Biochemist: The target is dihydrofolate reductase from Erysipelothrix sp., and the binder is a minibinder of 63 residues.
Target sequence: MFKIIVALDSDLAIGYQGWMPWDLPEDLQHFKDTTDGSNLLMGSTTFMGLKRPLPNRKTYVVSSKPVAESENVVWVSDLTTFINKHKNSDTDIFVCGGASIYKQLLPYTKEMIISLVNGKHKSDTLFPSFEAELFDKQLIKTYVDFKVFRYIRKGEIA
Starting binder: MLTEEELLAKFAAKYGVDPDVVEDNMRFFDEDGRELTVEELIELLSPDFDENFEKGIKFKRII

Backbone model:
Amino acid sequence: MFKIIVALDSDLAIGYQGWMPWDLPEDLQHFKDTTDGSNLLMGSTTFMGLKRPLPNRKTYVVSSKPVAESENVVWVSDLTTFINKHKNSDTDIFVCGGASIYKQLLPYTKEMIISLVNGKHKSDTLFPSFEAELFDKQLIKTYVDFKVFRYIRKGEIA
Amino acid sequence: MLTEEELLAKFAAKYGVDPDVVEDNMRFFDEDGRELTVEELIELLSPDFDENFEKGIKFKRII
């Protein structure tokens, strides 16, 4: 099943000029702790911004252009087919962005792990708006500069 | 002169994260927004890591 992992502020900011608008090392550690040993789904722009594929995680890369494959890097050329294959699977796939990938996966996402970053930030990239009442919201952990919430969809995915 | 491993360990201690988090997900920049190489970081930080770190090295992440 699909799980979104994202850090955003109260205005849904997720990026500015290709980077996160904040520098929160504890959120980066949280990302590793949450996703380590799991499967990731991301867009090609996000993937190409990494210095290397993240170790110990199988990464599915959505791209219209071929992506060099390896044991842990798999090209996804047809996102619709990929979604239909995995949306009801027992295997978890963490959706890691960017904004277009979040928007396309949100209707099929059973669970979201959201880091709500304190304050408001200059941004050119937003997380898609969503109906929060469609989810049960649970506070998982509080840090000095952000809080982690778990959102669990109440009804059926699309 | 710091080694790469010592540099990663010092960043990891400073940020409270695992060294592989630093190596995999953090990119470092000077005050002018230029990305610094590992060699440049070693040269800049070897004399006194704590003091020189506070003088304007910033990290950024994509994911």
Structures and outcomes alike are computed here; none of them has been measured in an assay. Trial 1 makes two changes to the binder: V17→Q, in the loop between its two helices, and R61→E, in the loop near its C-terminus. What happens?

Structural biologist: The pair is predicted to destabilize the complex strongly, so the starting design remains the working design. Before the change, the binder's V17 packs against the target's P25 and Q29. R61 pairs its charge with the target's D27, packs on M20, D27 and L28, and shares a backbone-to-backbone hydrogen bond with M20. With both changes, the model no longer places the binder reliably, so no new contacts can be read. A likely factor is charge: E61 would bring a negative group towards the negative D27. V17→Q changed too, so the blame can't be divided.

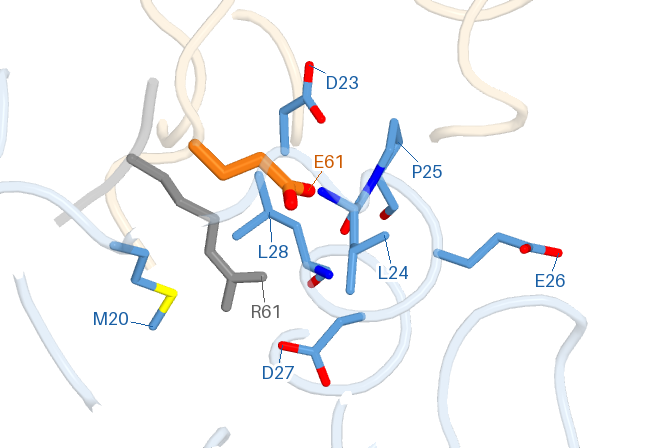
Close-up of R61→E, laid onto the earlier design's pose, with the target's M20, D27 and L28 among the residues drawn; the old side chain is gray, the new one orange and the target's residues blue. These views use one predicted model apiece and draw its polar contacts as dashes; the text counts only contacts that most of the models share.

Biochemist: Trial 2 pairs R27→H, in the binder's first strand, with I62→V, in the C-terminal loop. How does it fare?

Structural biologist: Predicted binding is stronger, and this becomes the working design. H27 does what R27 did: it packs on the target's W19 and K51, and its side chain hydrogen-bonds to the backbone of G49. V62 still packs on W19 and G49 but gives up T46. Nearby, the binder's D24 gains a backbone-to-backbone hydrogen bond with K51 and packs on R52. Histidine's ring may suit W19 well, but the two changes came together and neither can claim the gain.

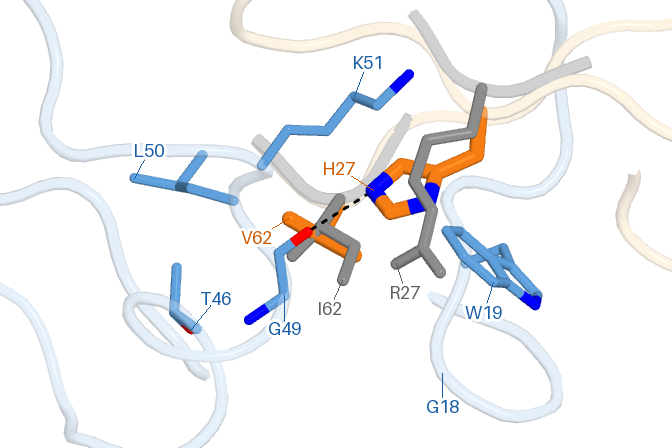
Close-up of R27→H and I62→V, with the target's W19, T46, G49 and K51 among the residues drawn.

Biochemist: Trial 3 changes that same strand position again, H27→Y. Does a larger aromatic ring matter?

Structural biologist: Hardly: predicted affinity is about the same, and the working design keeps H27. Y27 still packs on the target's W19 and K51, and its side chain now hydrogen-bonds to the backbone of K51 as well as G49. Meanwhile the binder's D24 loses its backbone hydrogen bond with K51 and its packing on R52. The gain and the losses may roughly offset each other.

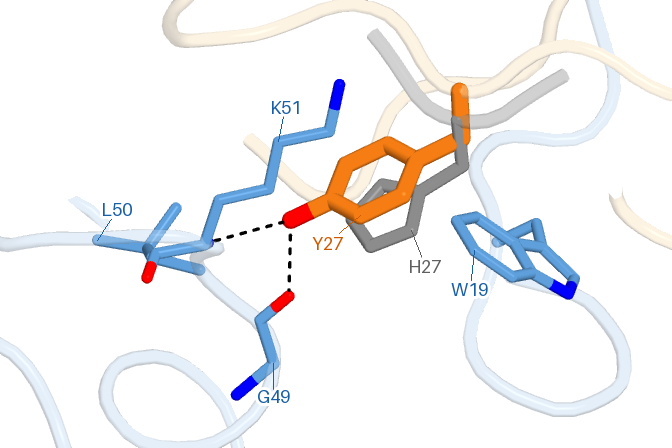
Close-up of H27→Y, with the target's W19, G49, L50 and K51.

Biochemist: Trial 4 keeps that change and adds one in the first helix: K14→Y + H27→Y. What does the helix residue contribute?

Structural biologist: Nothing that shows. The complex is expected to be about as stable as before, and the working design is unchanged. Neither K14 nor Y14 makes a steady contact with the target, so a swap there has little to act on. Y27 repeats its contacts with the target's W19, G49 and K51, and D24 again loses its backbone bond to K51 and its packing on R52.

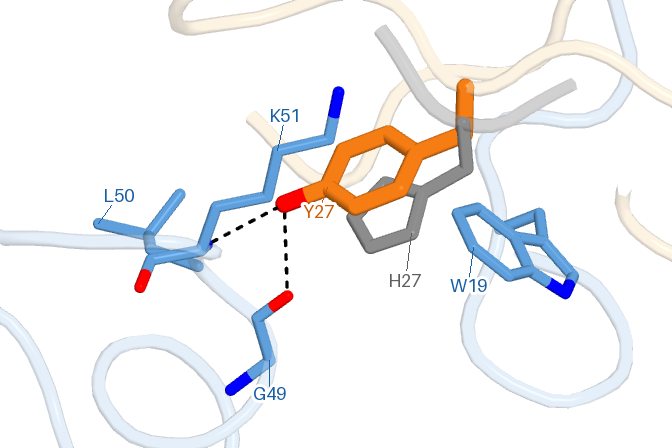
Close-up of H27→Y, with the target's W19, G49, L50 and K51.

Biochemist: Trial 5 combines D18→E, in the loop between the helices, with R61→Q, near the C-terminus. What is the outcome?

Structural biologist: The pair is predicted to stabilize the complex, and it becomes the working design. E18 keeps the negative charge of D18, its salt bridge with the target's K32 and its hydrogen bonds to Q29, and now packs on Q29 too. Q61 gives up the salt bridge with D27 but keeps the backbone bond to M20 and the packing on M20 and L28, and its side chain gains a hydrogen bond to the backbone of L24. The binder's V21 and M26 also pick up packing, on Q29 and P25, while D24 loses its backbone bond to K51 and its packing on R52. It seems that neutral Q61 can do without the charge pair, though the gain belongs to both changes jointly.

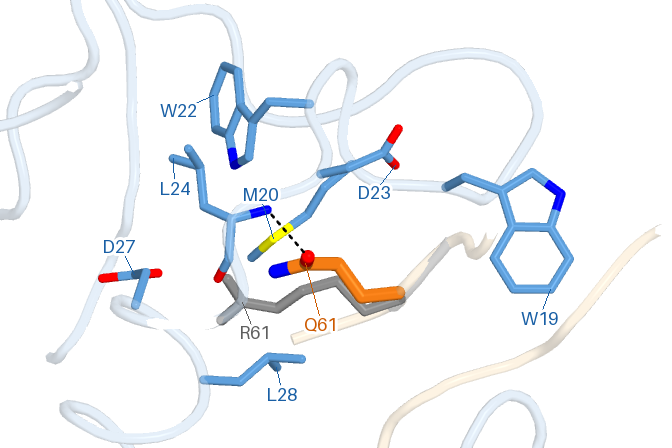
Close-up of R61→Q, with the target's M20, L24, D27 and L28 among the residues drawn.

Biochemist: Trial 6 is a single change in the second helix, V21→A. How much does trimming that side chain matter?

Structural biologist: A great deal: the complex is predicted to be far less stable, and V21 stays. Valine packs on the target's L28, Q29 and K32. Alanine loses L28 altogether and only grazes the other two. Its smaller side chain probably leaves this nonpolar contact underfilled. Other contacts go as well: the side-chain hydrogen bonds from E18 to Q29 and from Q61 to the backbone of L24, and M26's packing on P25.

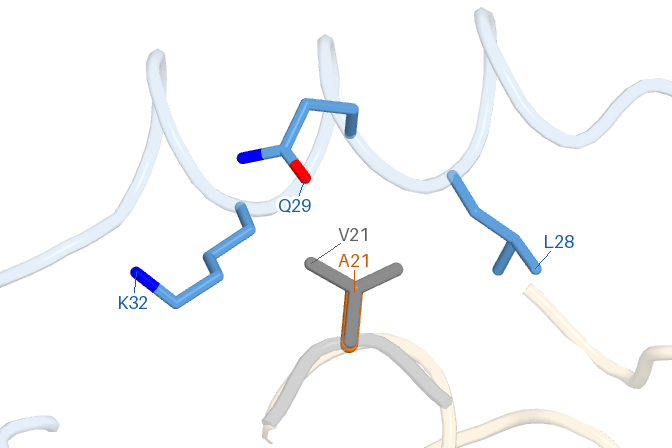
Close-up of V21→A, with the target's L28, Q29 and K32.

Biochemist: Trial 7 changes E18→I, in the loop between the helices. Can a greasy residue stand in there?

Structural biologist: Not according to the model. Affinity is expected to fall sharply, and the working design keeps E18. That glutamate forms a salt bridge with the target's K32 and hydrogen-bonds to Q29 through both backbone and side chain, despite having the like-charged D33 nearby. With I18, no dependable placement of the binder emerges. Isoleucine carries no charge to pair with K32, which is a probable reason.

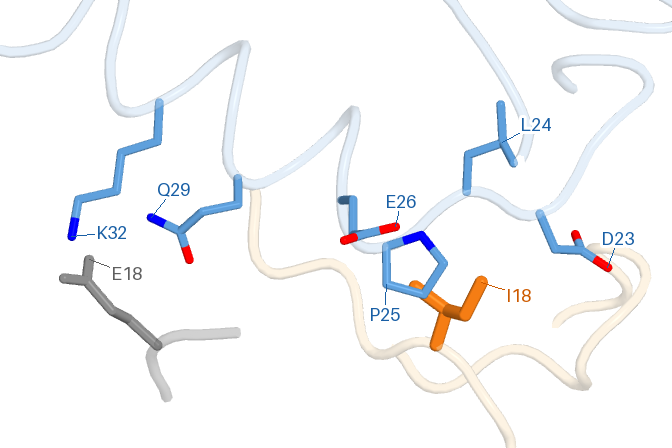
Close-up of E18→I, laid onto the earlier design's pose, with the target's P25, Q29 and K32 among the residues drawn.

Biochemist: Trial 8 alters two neighbours at the C-terminal end, V62→Q + I63→Y. What do they do?

Structural biologist: Predicted binding is weaker, and both changes are dropped. V62 packs on the target's W19, G49 and L50, whereas Q62 keeps only W19. I63 packs on F31, T46 and L50; Y63 holds F31, moves onto M20 and L28, and hydrogen-bonds to D27. H27 also loses its bond to the backbone of G49, though Q61 gains packing on D23 and L24. The new polar groups may fit poorly where two aliphatic side chains sat, but the trial doesn't separate them.

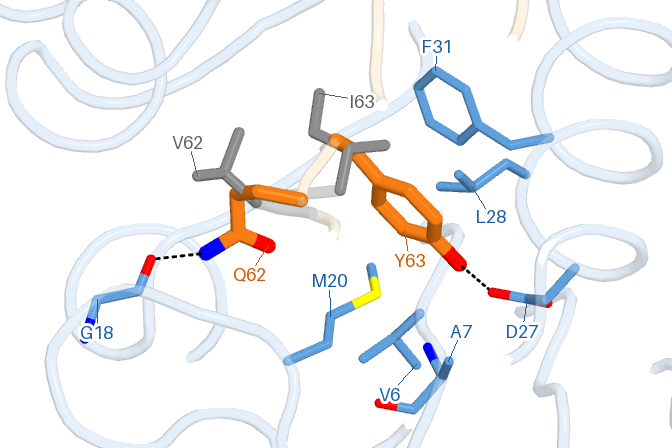
Close-up of V62→Q and I63→Y, with the target's M20, D27, L28 and F31 among the residues drawn.

Biochemist: Trial 9 tests V17→L, between the helices, with D24→T, in the second helix. Does the design shift?

Structural biologist: Not noticeably. Predicted affinity holds level, so the working design stays put. L17 packs on the target's P25, as V17 does, and adds Q29. T24 loses D24's salt bridge with R52 and its packing on P55, but packs on R52 and makes a backbone-to-backbone hydrogen bond with K51. Elsewhere, small gains accompany small losses, including M26's backbone bond to K51. One reading is that the lost charge pair is compensated, though L17 could be masking a cost.

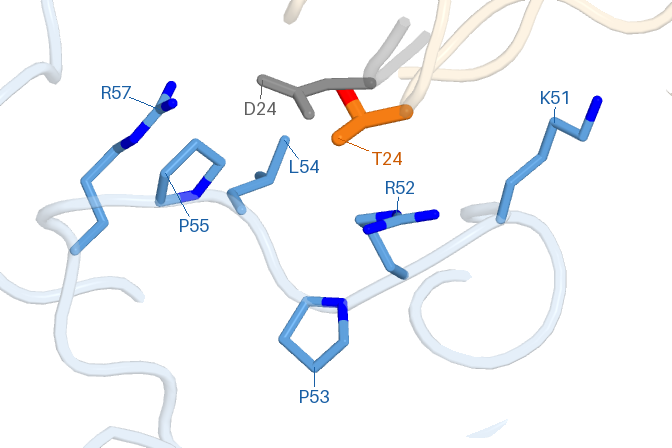
Close-up of D24→T, with the target's K51, R52 and P55 among the residues drawn.

Biochemist: Trial 10 returns to the second helix with V22→I + D24→E. Here the acid at position 24 is kept but lengthened. What follows?

Structural biologist: The pair is predicted to destabilize the complex severely, and it isn't adopted. The local contacts would suggest otherwise. E24 keeps the salt bridge with the target's R52, adds one with R57, packs on R52, L54 and P55, and gains a backbone bond to K51. I22, like V22, merely brushes K51. Farther off, E18 loses its side-chain bond to Q29, Q61 its bond to L24, and M26 its packing on P25. These contacts don't explain so large a drop, nor show which change causes it.

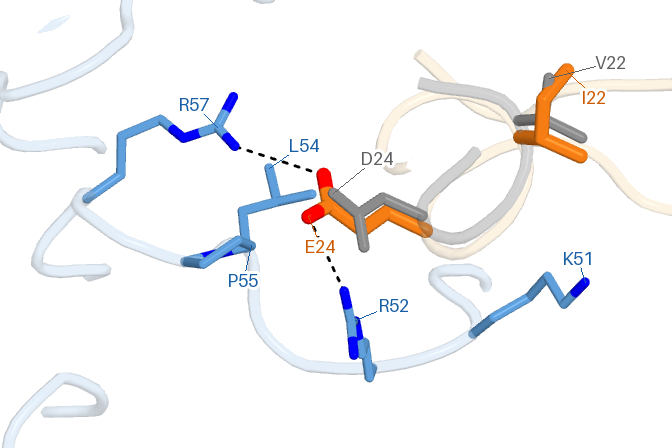
Close-up of V22→I and D24→E, with the target's K51, R52, L54, P55 and R57.

Biochemist: Trial 11 joins V17→Y, between the helices, to E23→S, in the second helix. What does the model say?

Structural biologist: It expects a severe loss of affinity, and the working design is retained. V17 packs on the target's P25. E23 forms a salt bridge with R52, packs on it, and makes a backbone hydrogen bond to K51. With both changes the binder's position becomes too uncertain to read contacts. Serine can't replace glutamate's charge opposite R52, and tyrosine is much bulkier than valine; either could contribute, and the trial can't say which does.

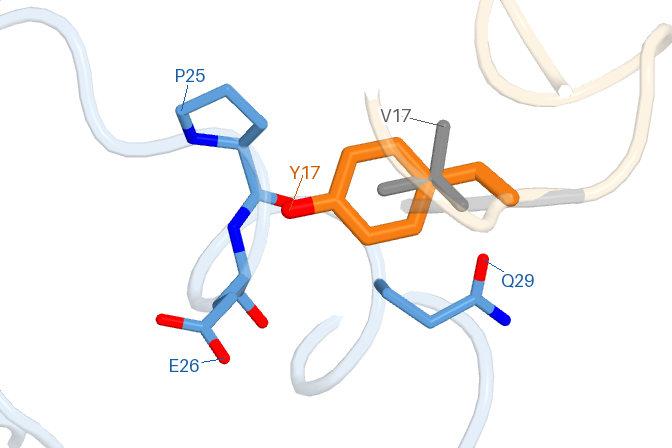
Close-up of V17→Y, with the target's P25, E26 and Q29.

Biochemist: Trial 12 makes F59→M, in the second strand, and I63→T, at the C-terminus. How does that pair do?

Structural biologist: It is predicted to weaken binding, and neither change is kept. M59 packs on the target's D23 and P25 just as F59 does. T63 keeps F31 and gains M20, but loses T46 and L50. E18's side-chain bond to Q29 and V62's packing on G49 also go, while D24 trades P55 for R52 and a backbone bond to K51. Threonine is smaller and more polar than isoleucine, so it may fill this nonpolar site less well, though F59→M may share the blame.

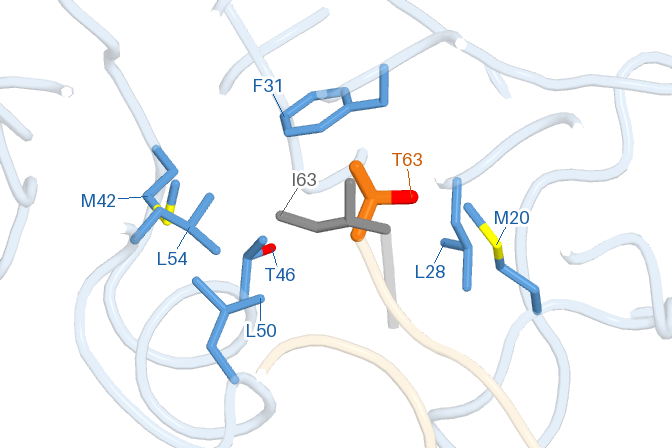
Close-up of I63→T, with the target's M20, F31, T46 and L50 among the residues drawn.

Biochemist: Trial 13 pairs V21→I, in the second helix, with F59→Y, in the second strand. Both are modest in chemistry. And the result?

Structural biologist: Expected affinity is reduced, and the working design stands. I21 packs on the target's L28, Q29 and K32, exactly as V21 does. Y59 keeps D23 and P25, and its side chain adds a hydrogen bond to the backbone of L24. The one listed loss is E18's side-chain bond to Q29. That is thin evidence, so the contacts leave the decline largely unexplained.

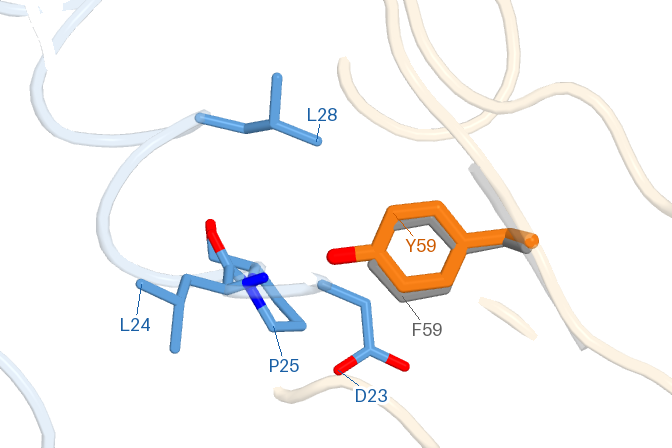
Close-up of F59→Y, with the target's D23, L24, P25 and L28.

Biochemist: Trial 14 puts the original residue back in the first strand, H27→R, with everything else in the working design kept. Does it matter now?

Structural biologist: Yes, predicted binding is weaker, and H27 remains. R27 still packs on the target's W19 and hydrogen-bonds to the backbone of G49, but no longer packs on K51. Arginine and K51 are both positively charged, which may make the neighbourhood less comfortable; neutral Y27 held its ground here.

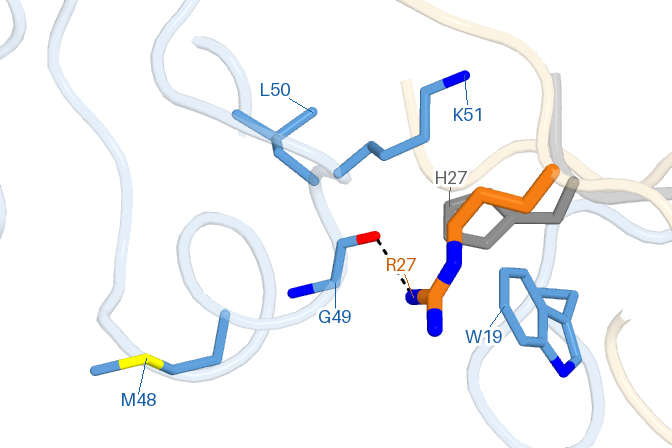
Close-up of H27→R, with the target's W19, G49 and K51 among the residues drawn.

Biochemist: Trial 15 is V21→Q, a polar side chain in the second helix. What does it do?

Structural biologist: It is predicted to destabilize the complex drastically, so V21 is kept. Valine's packing on the target's L28, Q29 and K32 has no readable replacement, because the model finds no trustworthy position for this variant. Glutamine is longer than valine but polar, and probably a poor partner for L28.

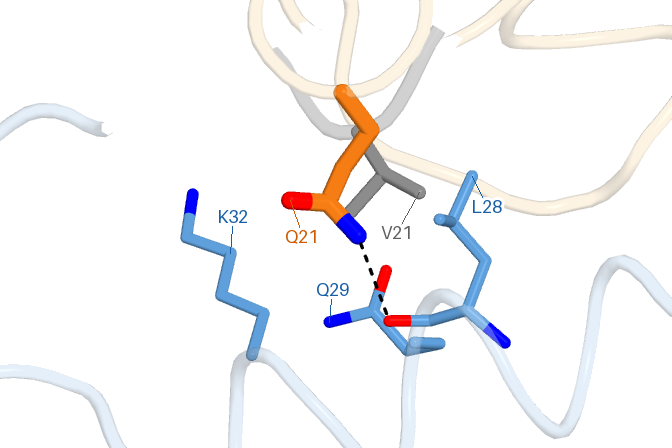
Close-up of V21→Q, with the target's L28, Q29 and K32.

Biochemist: Trial 16 goes the other way in polarity, N25→L, at the end of the second helix. What is its effect?

Structural biologist: The change is expected to enhance affinity, and it enters the working design. N25 packs on the target's L28; L25 keeps that contact and adds L54. The binder's M26 gives up its packing on P25 and L28. A nonpolar side chain likely suits two target leucines better than an amide does, and as the only change, L25 earns the credit.

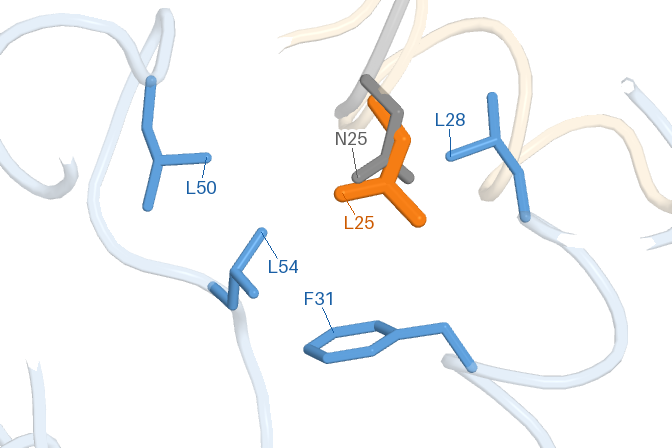
Close-up of N25→L, with the target's L28, F31, L50 and L54.

Biochemist: Trial 17 is V17→I, in the loop between the helices. Does one extra carbon help?

Structural biologist: It makes no clear difference to predicted binding, and V17 is retained. Both residues pack on the target's P25 and Q29, and with I17 the binder's M26 regains packing on L28. The similar size and greasiness of the two side chains fit that result.

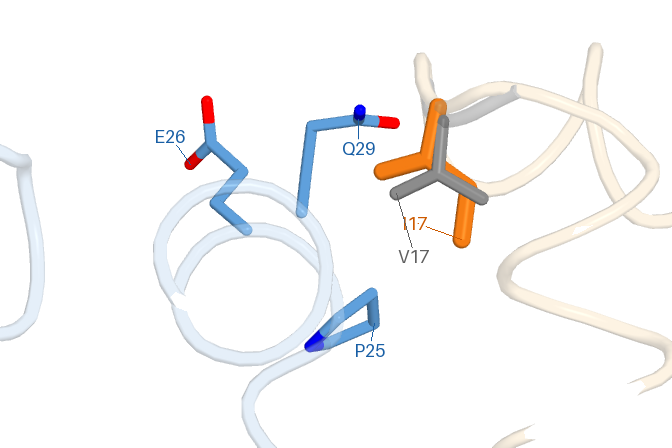
Close-up of V17→I, with the target's P25, E26 and Q29.

Biochemist: Which design is the overall best, then?

Structural biologist: The one from trial 16. It carries D18→E, N25→L, R27→H, R61→Q and I62→V, and its predicted binding is far stronger than the starting design's.
Best design: MLTEEELLAKFAAKYGVEPDVVEDLMHFFDEDGRELTVEELIELLSPDFDENFEKGIKFKQVI

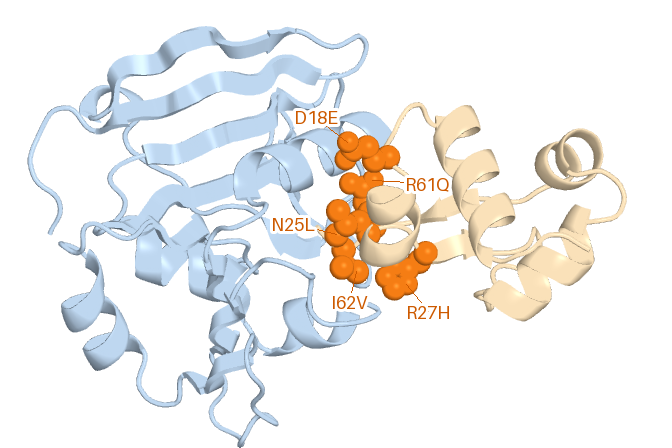
The whole final complex, with the target pale blue, the binder pale orange, and the side chains that differ from the start as orange spheres.

Biochemist: What does this target want from a binder?

Structural biologist: The predictions favor a nonpolar core with charges around it. At 21, facing the target's L28, Q29 and K32, keep valine: alanine and glutamine each fail badly alone, and isoleucine sits in a weaker pair. At 25, leucine suits L28 and L54. At 17, by P25, valine or isoleucine serves equally well, and leucine is tolerated in a pair; glutamine and tyrosine appear only in failed pairs.

Around that core, position 18 needs an acid for K32, and isoleucine there is costly. E23 and D24 both face R52. Losing E23 coincides with a collapse, while D24 is less clear: threonine passes in one pair and glutamate fails in another. At 27, histidine or tyrosine is favored by W19 and K51, over arginine. At 61, glutamine does well beside M20 and L24, and a negative charge near D27 looks risky.

At the C-terminal end, aliphatic residues at 62 and 63 look safest against W19, G49, L50, F31 and T46, though the polar swaps there were tested only in pairs. Keeping F59 against D23 and P25 is likewise prudent rather than proven. Above all, avoid trimming or polarizing the L28 contact, and don't count contacts as proof: D24→E came with more of them nearby, in a pair predicted to bind far worse.